The target is a GNAT superfamily N-acetyltransferase from Deinococcus.

Target sequence: MAADDAERPVYAEWVEGAINRGFYLGFLALDGEKVIAGAGLTLLEWGPTRGDSQPWRGRIVNVWTHPDYRRQGLARELVGRCTDVARERGITRLSVGTTAEARSLYGSLGFTASPAEMTIILR

Starting minibinder: MAKIKIIEKDGITIVEFIVDDSGIADLLAEATPELLPLVGYALILYQRFGFSDEEFEKRLKKQYGLSSKSPRYKEAKRIADEIYERIR

Backbone model:
Amino acid sequence: MAADDAERPVYAEWVEGAINRGFYLGFLALDGEKVIAGAGLTLLEWGPTRGDSQPWRGRIVNVWTHPDYRRQGLARELVGRCTDVARERGITRLSVGTTAEARSLYGSLGFTASPAEMTIILR
Amino acid sequence: MAKIKIIEKDGITIVEFIVDDSGIADLLAEATPELLPLVGYALILYQRFGFSDEEFEKRLKKQYGLSSKSPRYKEAKRIADEIYERIR
């Protein structure tokens, strides 16, 4: 009784707080004063799913590397930092949109393709 | 609330920032990749140097070719100002 009851109210309050506050984590890399790379992490309310009762997923967004600084591992470094923070905060699922060129980068960080998703743009 | 942390590593500066405000977090999550460098630049200028709006406009124009009339400039500045106002 005590453990389950105590944890239920805390979990509900955490979920409500996260929804109301919003959350964005950003990493930027600079060479001197020049911003040369970035990556971000945001939370998405997904709701509980089969096999995962916590309702949040992280999404990696805004991954960018200045053209002159590509192939130096900057995006991998910043996305890796995003995944580390997500893990520390108890997020168990992350997603990212990718190009063909970036697929091996995300694979090296442990991302796997999910063939089960389809998208549509509604007008 | 917003927090900024600066990490120096092998000649590269890494800026970590966290925004705990739904309006700003949503804007950042939906921002284009081109917007993020402008926001990051503004945060560094504000955090490290305490630059005025004039210095922000001057440097943004010089480094990115953006005028203060540009939608990208206005959006980046608005986001940076909101984050800066929430730093403790």
């Amino acid at each position: 009784m005590a453990a389950d009851d105590a944890e239920r109210p805390v979990y509900a309050e955490w979920v409500e707080g996260a929804i109301n506050r919003g959350f964005y984590l950003g990493f930027l890399a600079l060479d001197g004063e020049k911003v040369i790379a970035g990556a971000g992490l945001t939370l998405l309310e997904w709701g509980p799913t089969r096999g995962d009762s916590q309702p949040w997923r992280g999404r990696i967004v805004n991954v960018w590397t200045h053209p002159d600084y590509r192939r130096q591992g900057l995006a991998r470094e910043l996305v890796g930092r995003c995944t580390d923070v997500a893990r520390e905060r108890g997020i168990t699922r992350l997603s990212v949109g990718t190009t063909a060129e970036a697929r091996s980068l995300y694979g090296s960080l442990g991302f796997t393709a999910s063939p089960a998703e389809m998208t549509i743009i509604l007008r | 609330m917003a927090k900024i942390k600066i990490i120096e590593k092998d000649g590269i500066t890494i800026v970590e920032f966290i925004v705990d405000d739904s309006g700003i977090a949503d804007l950042l999550a939906e921002a284009t990749p081109e917007l993020l460098p402008l926001v990051g630049y503004a945060l560094i200028l504000y955090q490290r140097f305490g630059f005025s709006d004039e210095e922000f406009e001057k440097r943004l124009k010089k480094q990115y070719g953006l005028s203060s009339k540009s939608p990208r400039y206005k959006e980046a500045k608005r986001i940076a100002d909101e984050i800066y106002e929430r730093i403790r």

All structures and binding effects described here are computed predictions, not measurements.

## Round 1: E16A, L36V, Q63M

Binder E16, on strand 2, lies against target L25 and F27. Binder L36, in helix 2, meets target L28, G38 and N62, while Q63 in helix 3 grazes target E33 and K34. Predicted affinity following E16A, L36V and Q63M is maintained, so the starting design remains our template, the best design so far.

A16 keeps only target F27, V36 keeps only target N62, and M63 settles against target E33 and K34. Losses and gains may cancel, or each may be small.

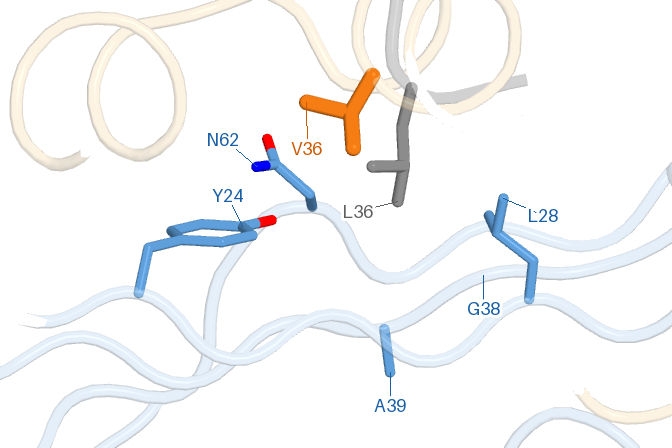
L36V with target Y24, L28, G38 and N62, showing the old side chain in gray, the new one in orange and target residues in blue. Dashes in these pictures mark polar contacts in a single prediction; only those that persist from model to model count as bonds in the text.

## Round 2: T13K, I18T, Y41K

On binder strand 2, T13 pairs its backbone with target L30, and I18 rests on target F23 and L25. Y41, in helix 2, contacts target E33. Here T13K, I18T and Y41K keep predicted binding steady, and the template stays.

K13 preserves the pairing, which needs no particular side chain. T18 makes only glancing contact, while K41 reaches target V35 and hydrogen-bonds to the E33 backbone. Elsewhere, gains at target F23 may offset lost contacts with target W64 and L30.

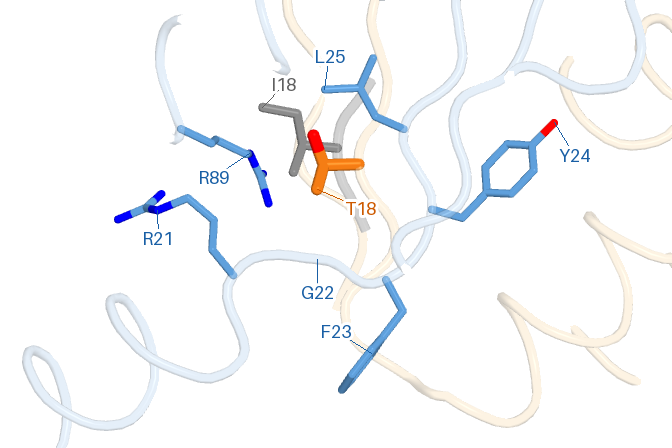
I18T beside target R21, F23, Y24, L25 and R89.

## Round 3: L28V

Binder L28, in helix 1, leans on target Y24 and hydrogen-bonds through its backbone to target N62. After L28V, the predicted affinity is lower, and leucine stays.

Valine still touches Y24, but the hydrogen bond disappears. Other binder residues lose contacts with target F23, L25 and W64, despite a gain at K34. A shorter, beta-branched residue, less suited to a helix, may shift how the binder sits.

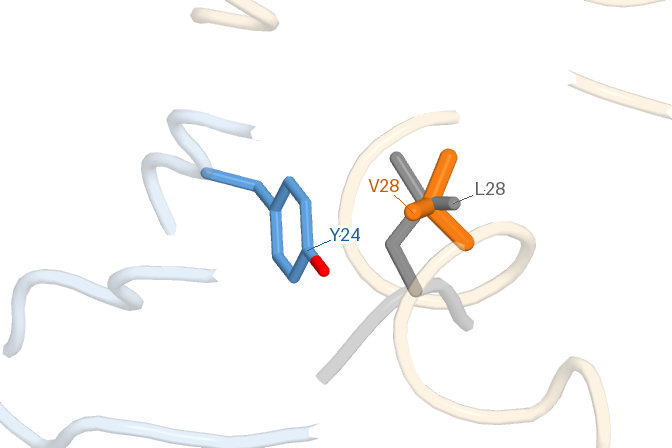
Binder L28V against target Y24.

## Round 4: G11Y, A31L, L36I

In the binder's loops, G11 has no lasting target contact and A31 just brushes target N62. Binder L36 sits against target L28, G38 and N62. Predicted affinity following G11Y, A31L and L36I decreases sharply relative to the template, and all are dropped.

The variant cannot be placed reliably on the target. Losing a flexible loop glycine or crowding the area around N62 could be responsible, but the mutations cannot be separated.

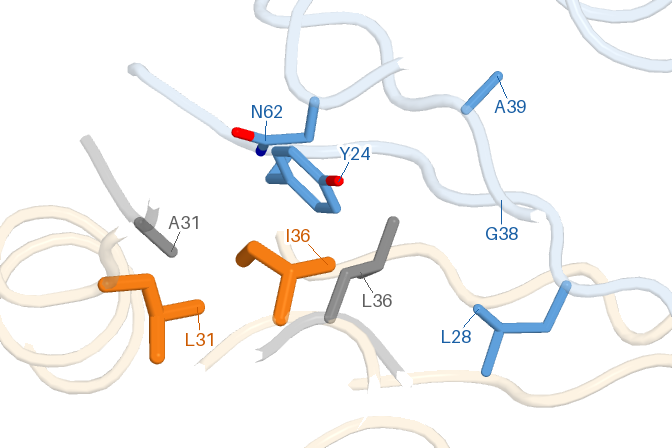
L36I and A31L near target Y24, L28, G38 and N62.

## Round 5: V19E

Binder V19 ends strand 2, its backbone hydrogen-bonded to that of target Y24. Here V19E greatly lowers predicted binding and is not kept.

There is no dependable bound structure to inspect. In the template's arrangement, though, the neighborhood includes target F23, L41 and L43, so the cost may come from putting a charge in largely nonpolar surroundings.

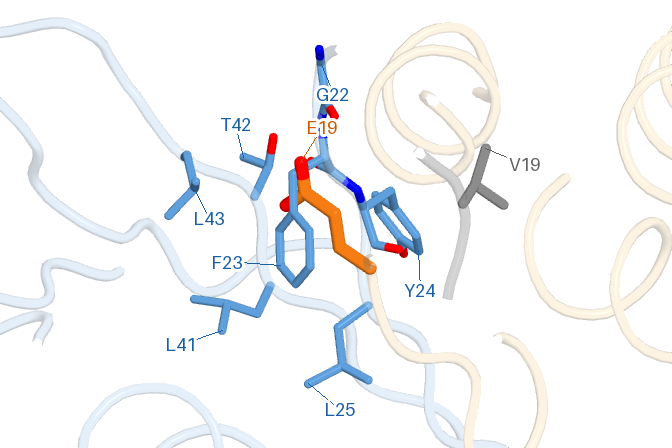
V19E laid onto the template's pose, with target F23, Y24, L25, L41 and L43.

## Round 6: L36R

This mutation puts arginine where binder L36 touches target L28, G38 and N62. After L36R, the expected affinity is far lower, so the template is unchanged.

No clear binding mode emerges. Valine was tolerated here alongside other mutations in round 1, which suggests that the site accepts a compact hydrophobe but cannot house a long, charged side chain.

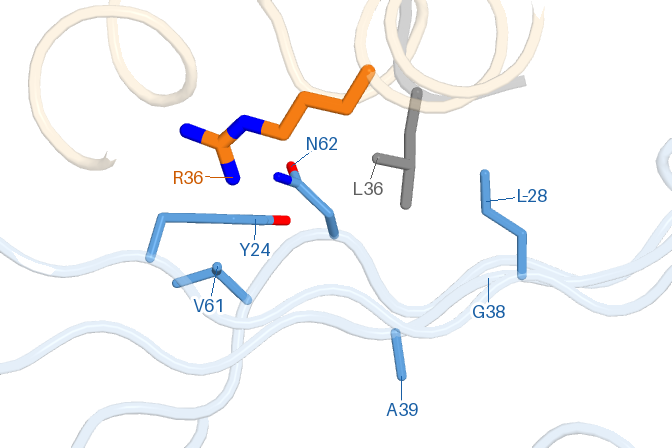
L36R superposed on the template's pose, among target L28, G38, V61 and N62.

## Round 7: L28Y

Tyrosine replaces binder L28, the helix 1 residue that contacts target Y24 and N62. Modelled affinity following L28Y decreases steeply against the template, and leucine is retained.

The binder's placement becomes uncertain, so new contacts cannot be assigned. With valine also unfavorable, a plausible reading is a closely fitted space that valine fills poorly and an aromatic ring overfills.

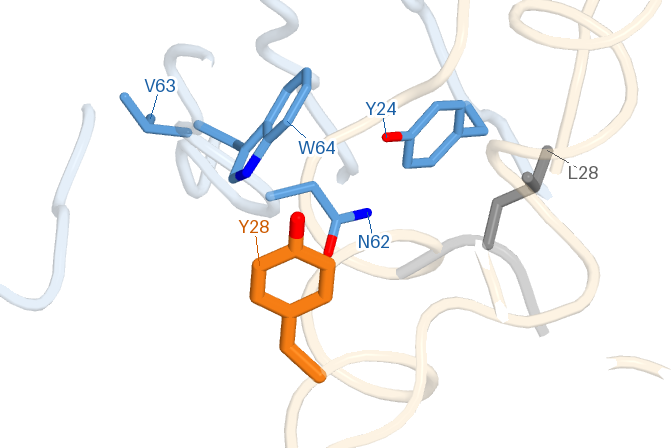
Binder L28Y overlaid on the template's pose, with target Y24, N62 and W64.

## Round 8: I44A

Binder I44, in helix 2, makes a hydrophobic contact with target L30. Here I44A lowers predicted binding by a wide margin and is discarded.

The resulting complex is too uncertain to interpret. Alanine probably leaves a gap beside L30, and it might also weaken the binder's own core.

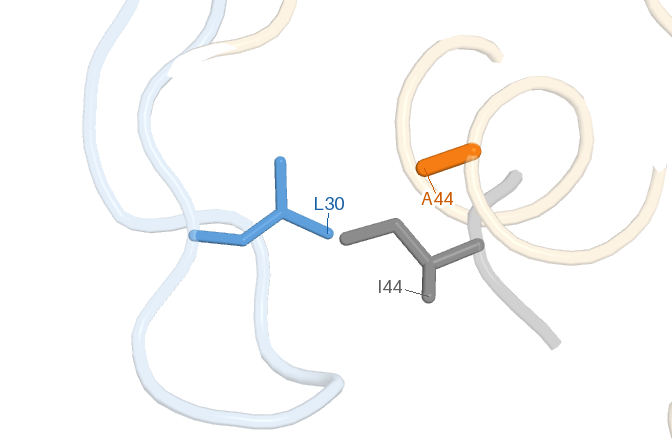
I44A opposite target L30.

## Round 9: I12F, I18T, P33T

On binder strand 2, I12 touches target A29 and D31, and I18 touches target F23 and L25. Binder P33, in helix 2, rests on target W64. After I12F, I18T and P33T, the predicted affinity is higher, and this variant becomes the template.

F12 gives up target A29, keeps D31 and reaches I36, Y69 and L74, while both threonines keep their predecessors' partners. An aromatic ring filling that largely hydrophobic patch is the most visible explanation, although its contribution is not isolated from theirs.

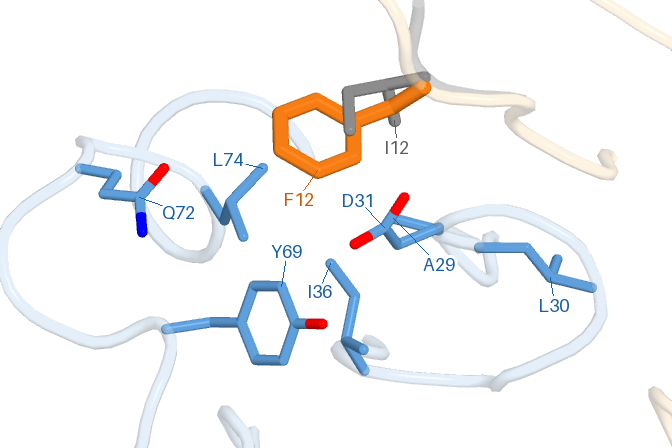
I12F with target A29, D31, I36, Y69 and L74.

## Round 10: E16Q

Binder E16 lies across target L25 and F27, and glutamine removes its charge with little change of shape. Computed affinity following E16Q decreases relative to the new template, so glutamate stays.

Q16 touches the same residues, leaving the loss unexplained. Alanine was tolerated in the round 1 combination, so we cannot conclude that the charge is essential.

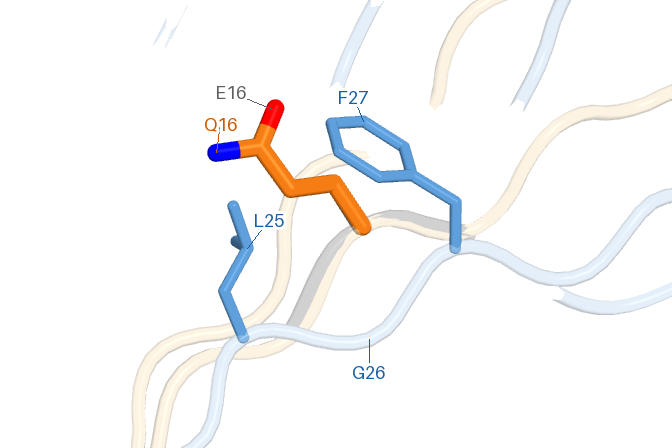
Binder E16Q over target L25, G26 and F27.

## Round 11: L28M

Methionine puts an unbranched, flexible chain at binder L28, next to target Y24 and N62. Here L28M lowers modelled binding and is not carried forward.

M28 retains both the Y24 contact and the backbone hydrogen bond to N62. Binder A31 gains its own backbone bond to N62, but binder A29 loses touch with Y24. Keeping the hydrogen bond is evidently not enough, and leucine's particular shape probably helps seat this helix.

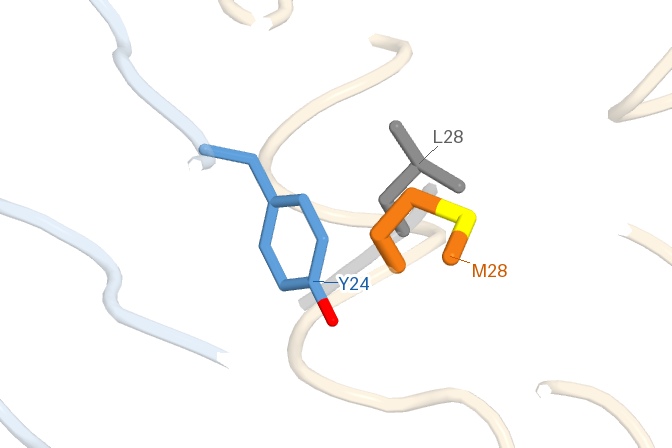
Binder L28M beside target Y24.

## Round 12: P37I

Binder P37, in helix 2, sits against target V35 and W64. After P37I, the expected affinity is higher, and the mutation joins the template.

I37 has the same partners. Its larger hydrophobic side chain may cover them more fully, and replacing proline restores a backbone NH that could steady the helix. The contacts do not distinguish these explanations.

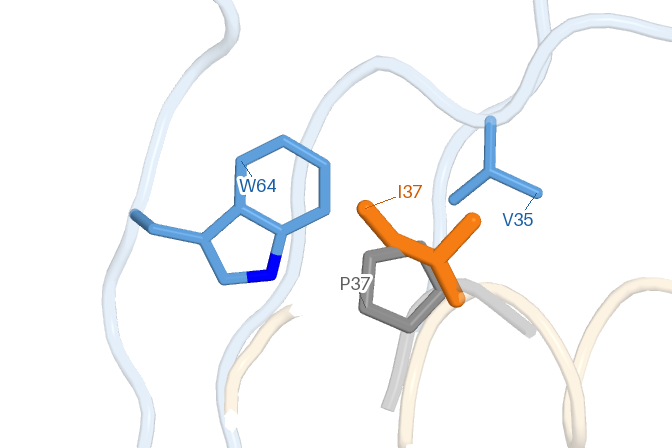
P37I with target V35 and W64.

## Round 13: S22P

Binder S22, at the start of helix 1, only skims target G22 in the current template. Predicted affinity following S22P is maintained, and the template keeps serine.

Proline sits more closely against G22 without apparent benefit. The first turn of a helix often accommodates proline, which may be why it costs nothing.

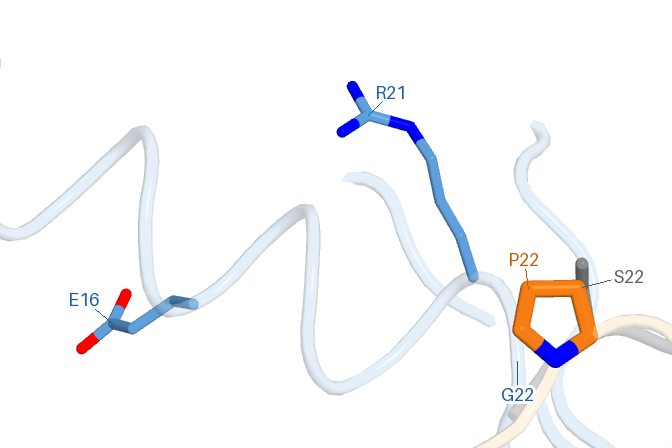
S22P near target E16, R21 and G22.

## Round 14: K9H, F17T, A25Y

Binder K9, on strand 1, touches target E77. F17, on strand 2, covers target Y24, G26 and L28 and pairs with the G26 backbone. A25, in helix 1, tucks against target F23 and Y24. Here K9H, F17T and A25Y lower predicted binding severely, and none is kept.

No trustworthy arrangement of the complex remains. Removing the ring at 17 could leave a cavity, and adding one at 25 could cause a clash, but no single mutation can be blamed.

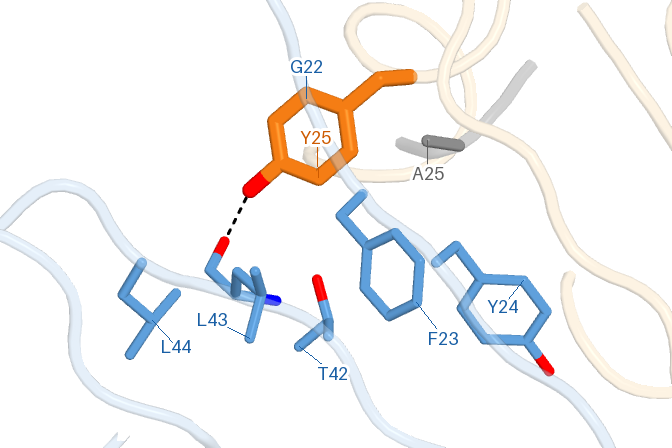
A25Y among target G22, F23, Y24 and T42.

## Round 15: V19S, S22N, L28W

Binder V19 pairs with target Y24, binder S22 grazes target G22, and binder L28 contacts target Y24 and N62. After V19S, S22N and L28W, the computed affinity is much lower, and the template stands.

The binder has no well-defined position on the target. Tryptophan is a reasonable suspect given the tyrosine result at 28, though a polar residue at 19 could also contribute, as V19E suggests.

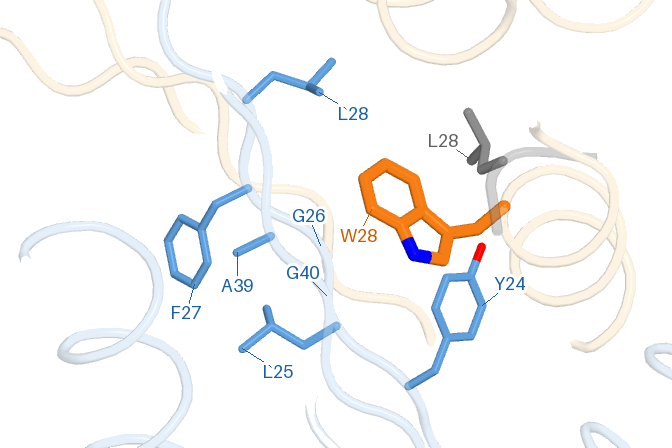
Binder L28W with target Y24, G26, L28 and A39.

## Round 16: S22Q

Glutamine lengthens the side chain at binder S22, which has only a light contact with target G22. Expected affinity following S22Q is maintained relative to the template, so serine stays.

Like proline, glutamine makes fuller contact with G22. That such different residues fare alike suggests this side chain contributes little.

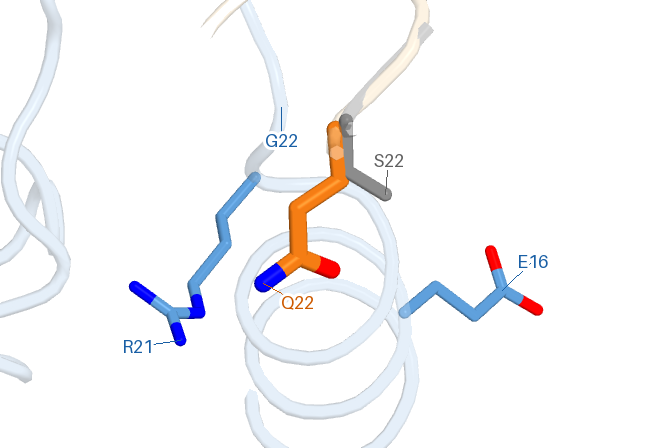
S22Q alongside target E16, R21 and G22.

## Round 17: Y41F

Binder Y41, in helix 2, both lies against target E33 and hydrogen-bonds to it. Here Y41F raises predicted binding and is adopted.

F41 keeps the E33 contact without the hydrogen bond, and binder I14 gains a contact with target F27. The hydroxyl may not have repaid the cost of shedding its water, or its removal may let the binder settle differently. Lysine was tolerated in the round 2 combination, so a ring may not be the only option.

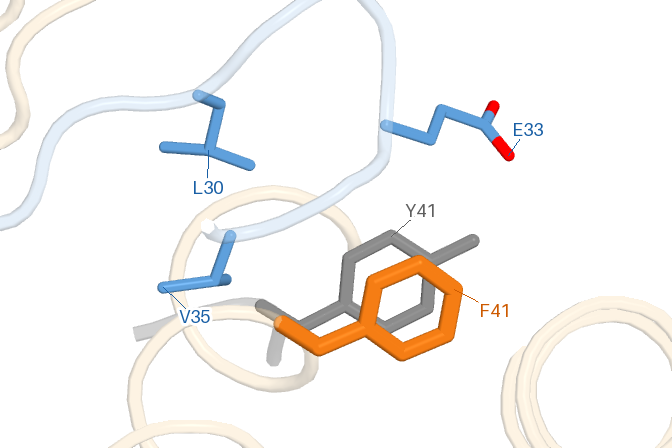
Y41F with target L30, E33 and V35.

## The final design

The best design is the round 17 variant, carrying I12F, I18T, P33T, P37I and Y41F. Its predicted binding is far better than that of the starting design, and its interface is modelled with confidence.

Final sequence: MAKIKIIEKDGFTIVEFTVDDSGIADLLAEATTELLILVGFALILYQRFGFSDEEFEKRLKKQYGLSSKSPRYKEAKRIADEIYERIR

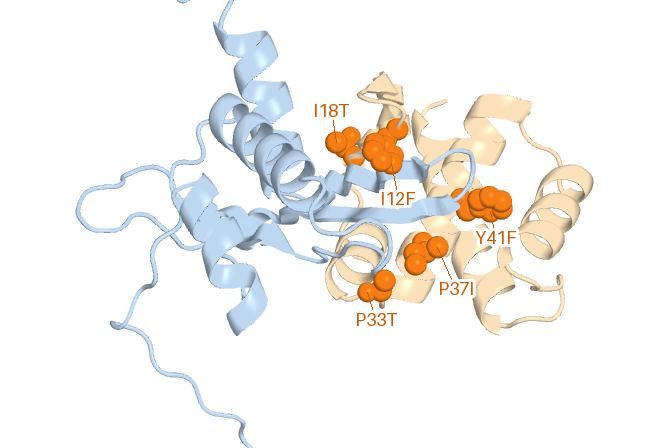
The whole final complex, with the target in pale blue, the binder in pale orange and the side chains changed from the start as orange spheres.

## What this target wants from a binder

The predictions favor a strand that pairs with the target's own, using the backbones of binder T13, V15, F17 and V19 against target L30, L28, G26 and Y24, respectively. Around that pairing they favor mostly hydrophobic side chains. Binder F12 reaches target I36, Y69 and L74, binder I14 meets target F27, A29 and L78, and binder F17 covers target Y24 and L28. The evidence for both phenylalanines comes from contacts and combined mutations only.

On the binder's helices, the predictions prefer leucine at 28, against target Y24, over every replacement tried. They also favor a compact hydrophobe at 36, isoleucine at 37 against target V35 and W64, phenylalanine over tyrosine at 41 beside target E33, and isoleucine at 44 against target L30. Helix 3 adds polar contacts, with binder R59 forming a salt bridge to target E33 and binder Y64 bonding to the target V35 backbone, though neither was mutated. Binder position 22 is permissive.

The changes predicted to weaken binding are glutamate at binder position 19, arginine at 36, alanine at 44 and, for unclear reasons, glutamine at 16. Aromatic bulk is also best avoided at 28, and possibly at 25, where the binder fits closely around target Y24.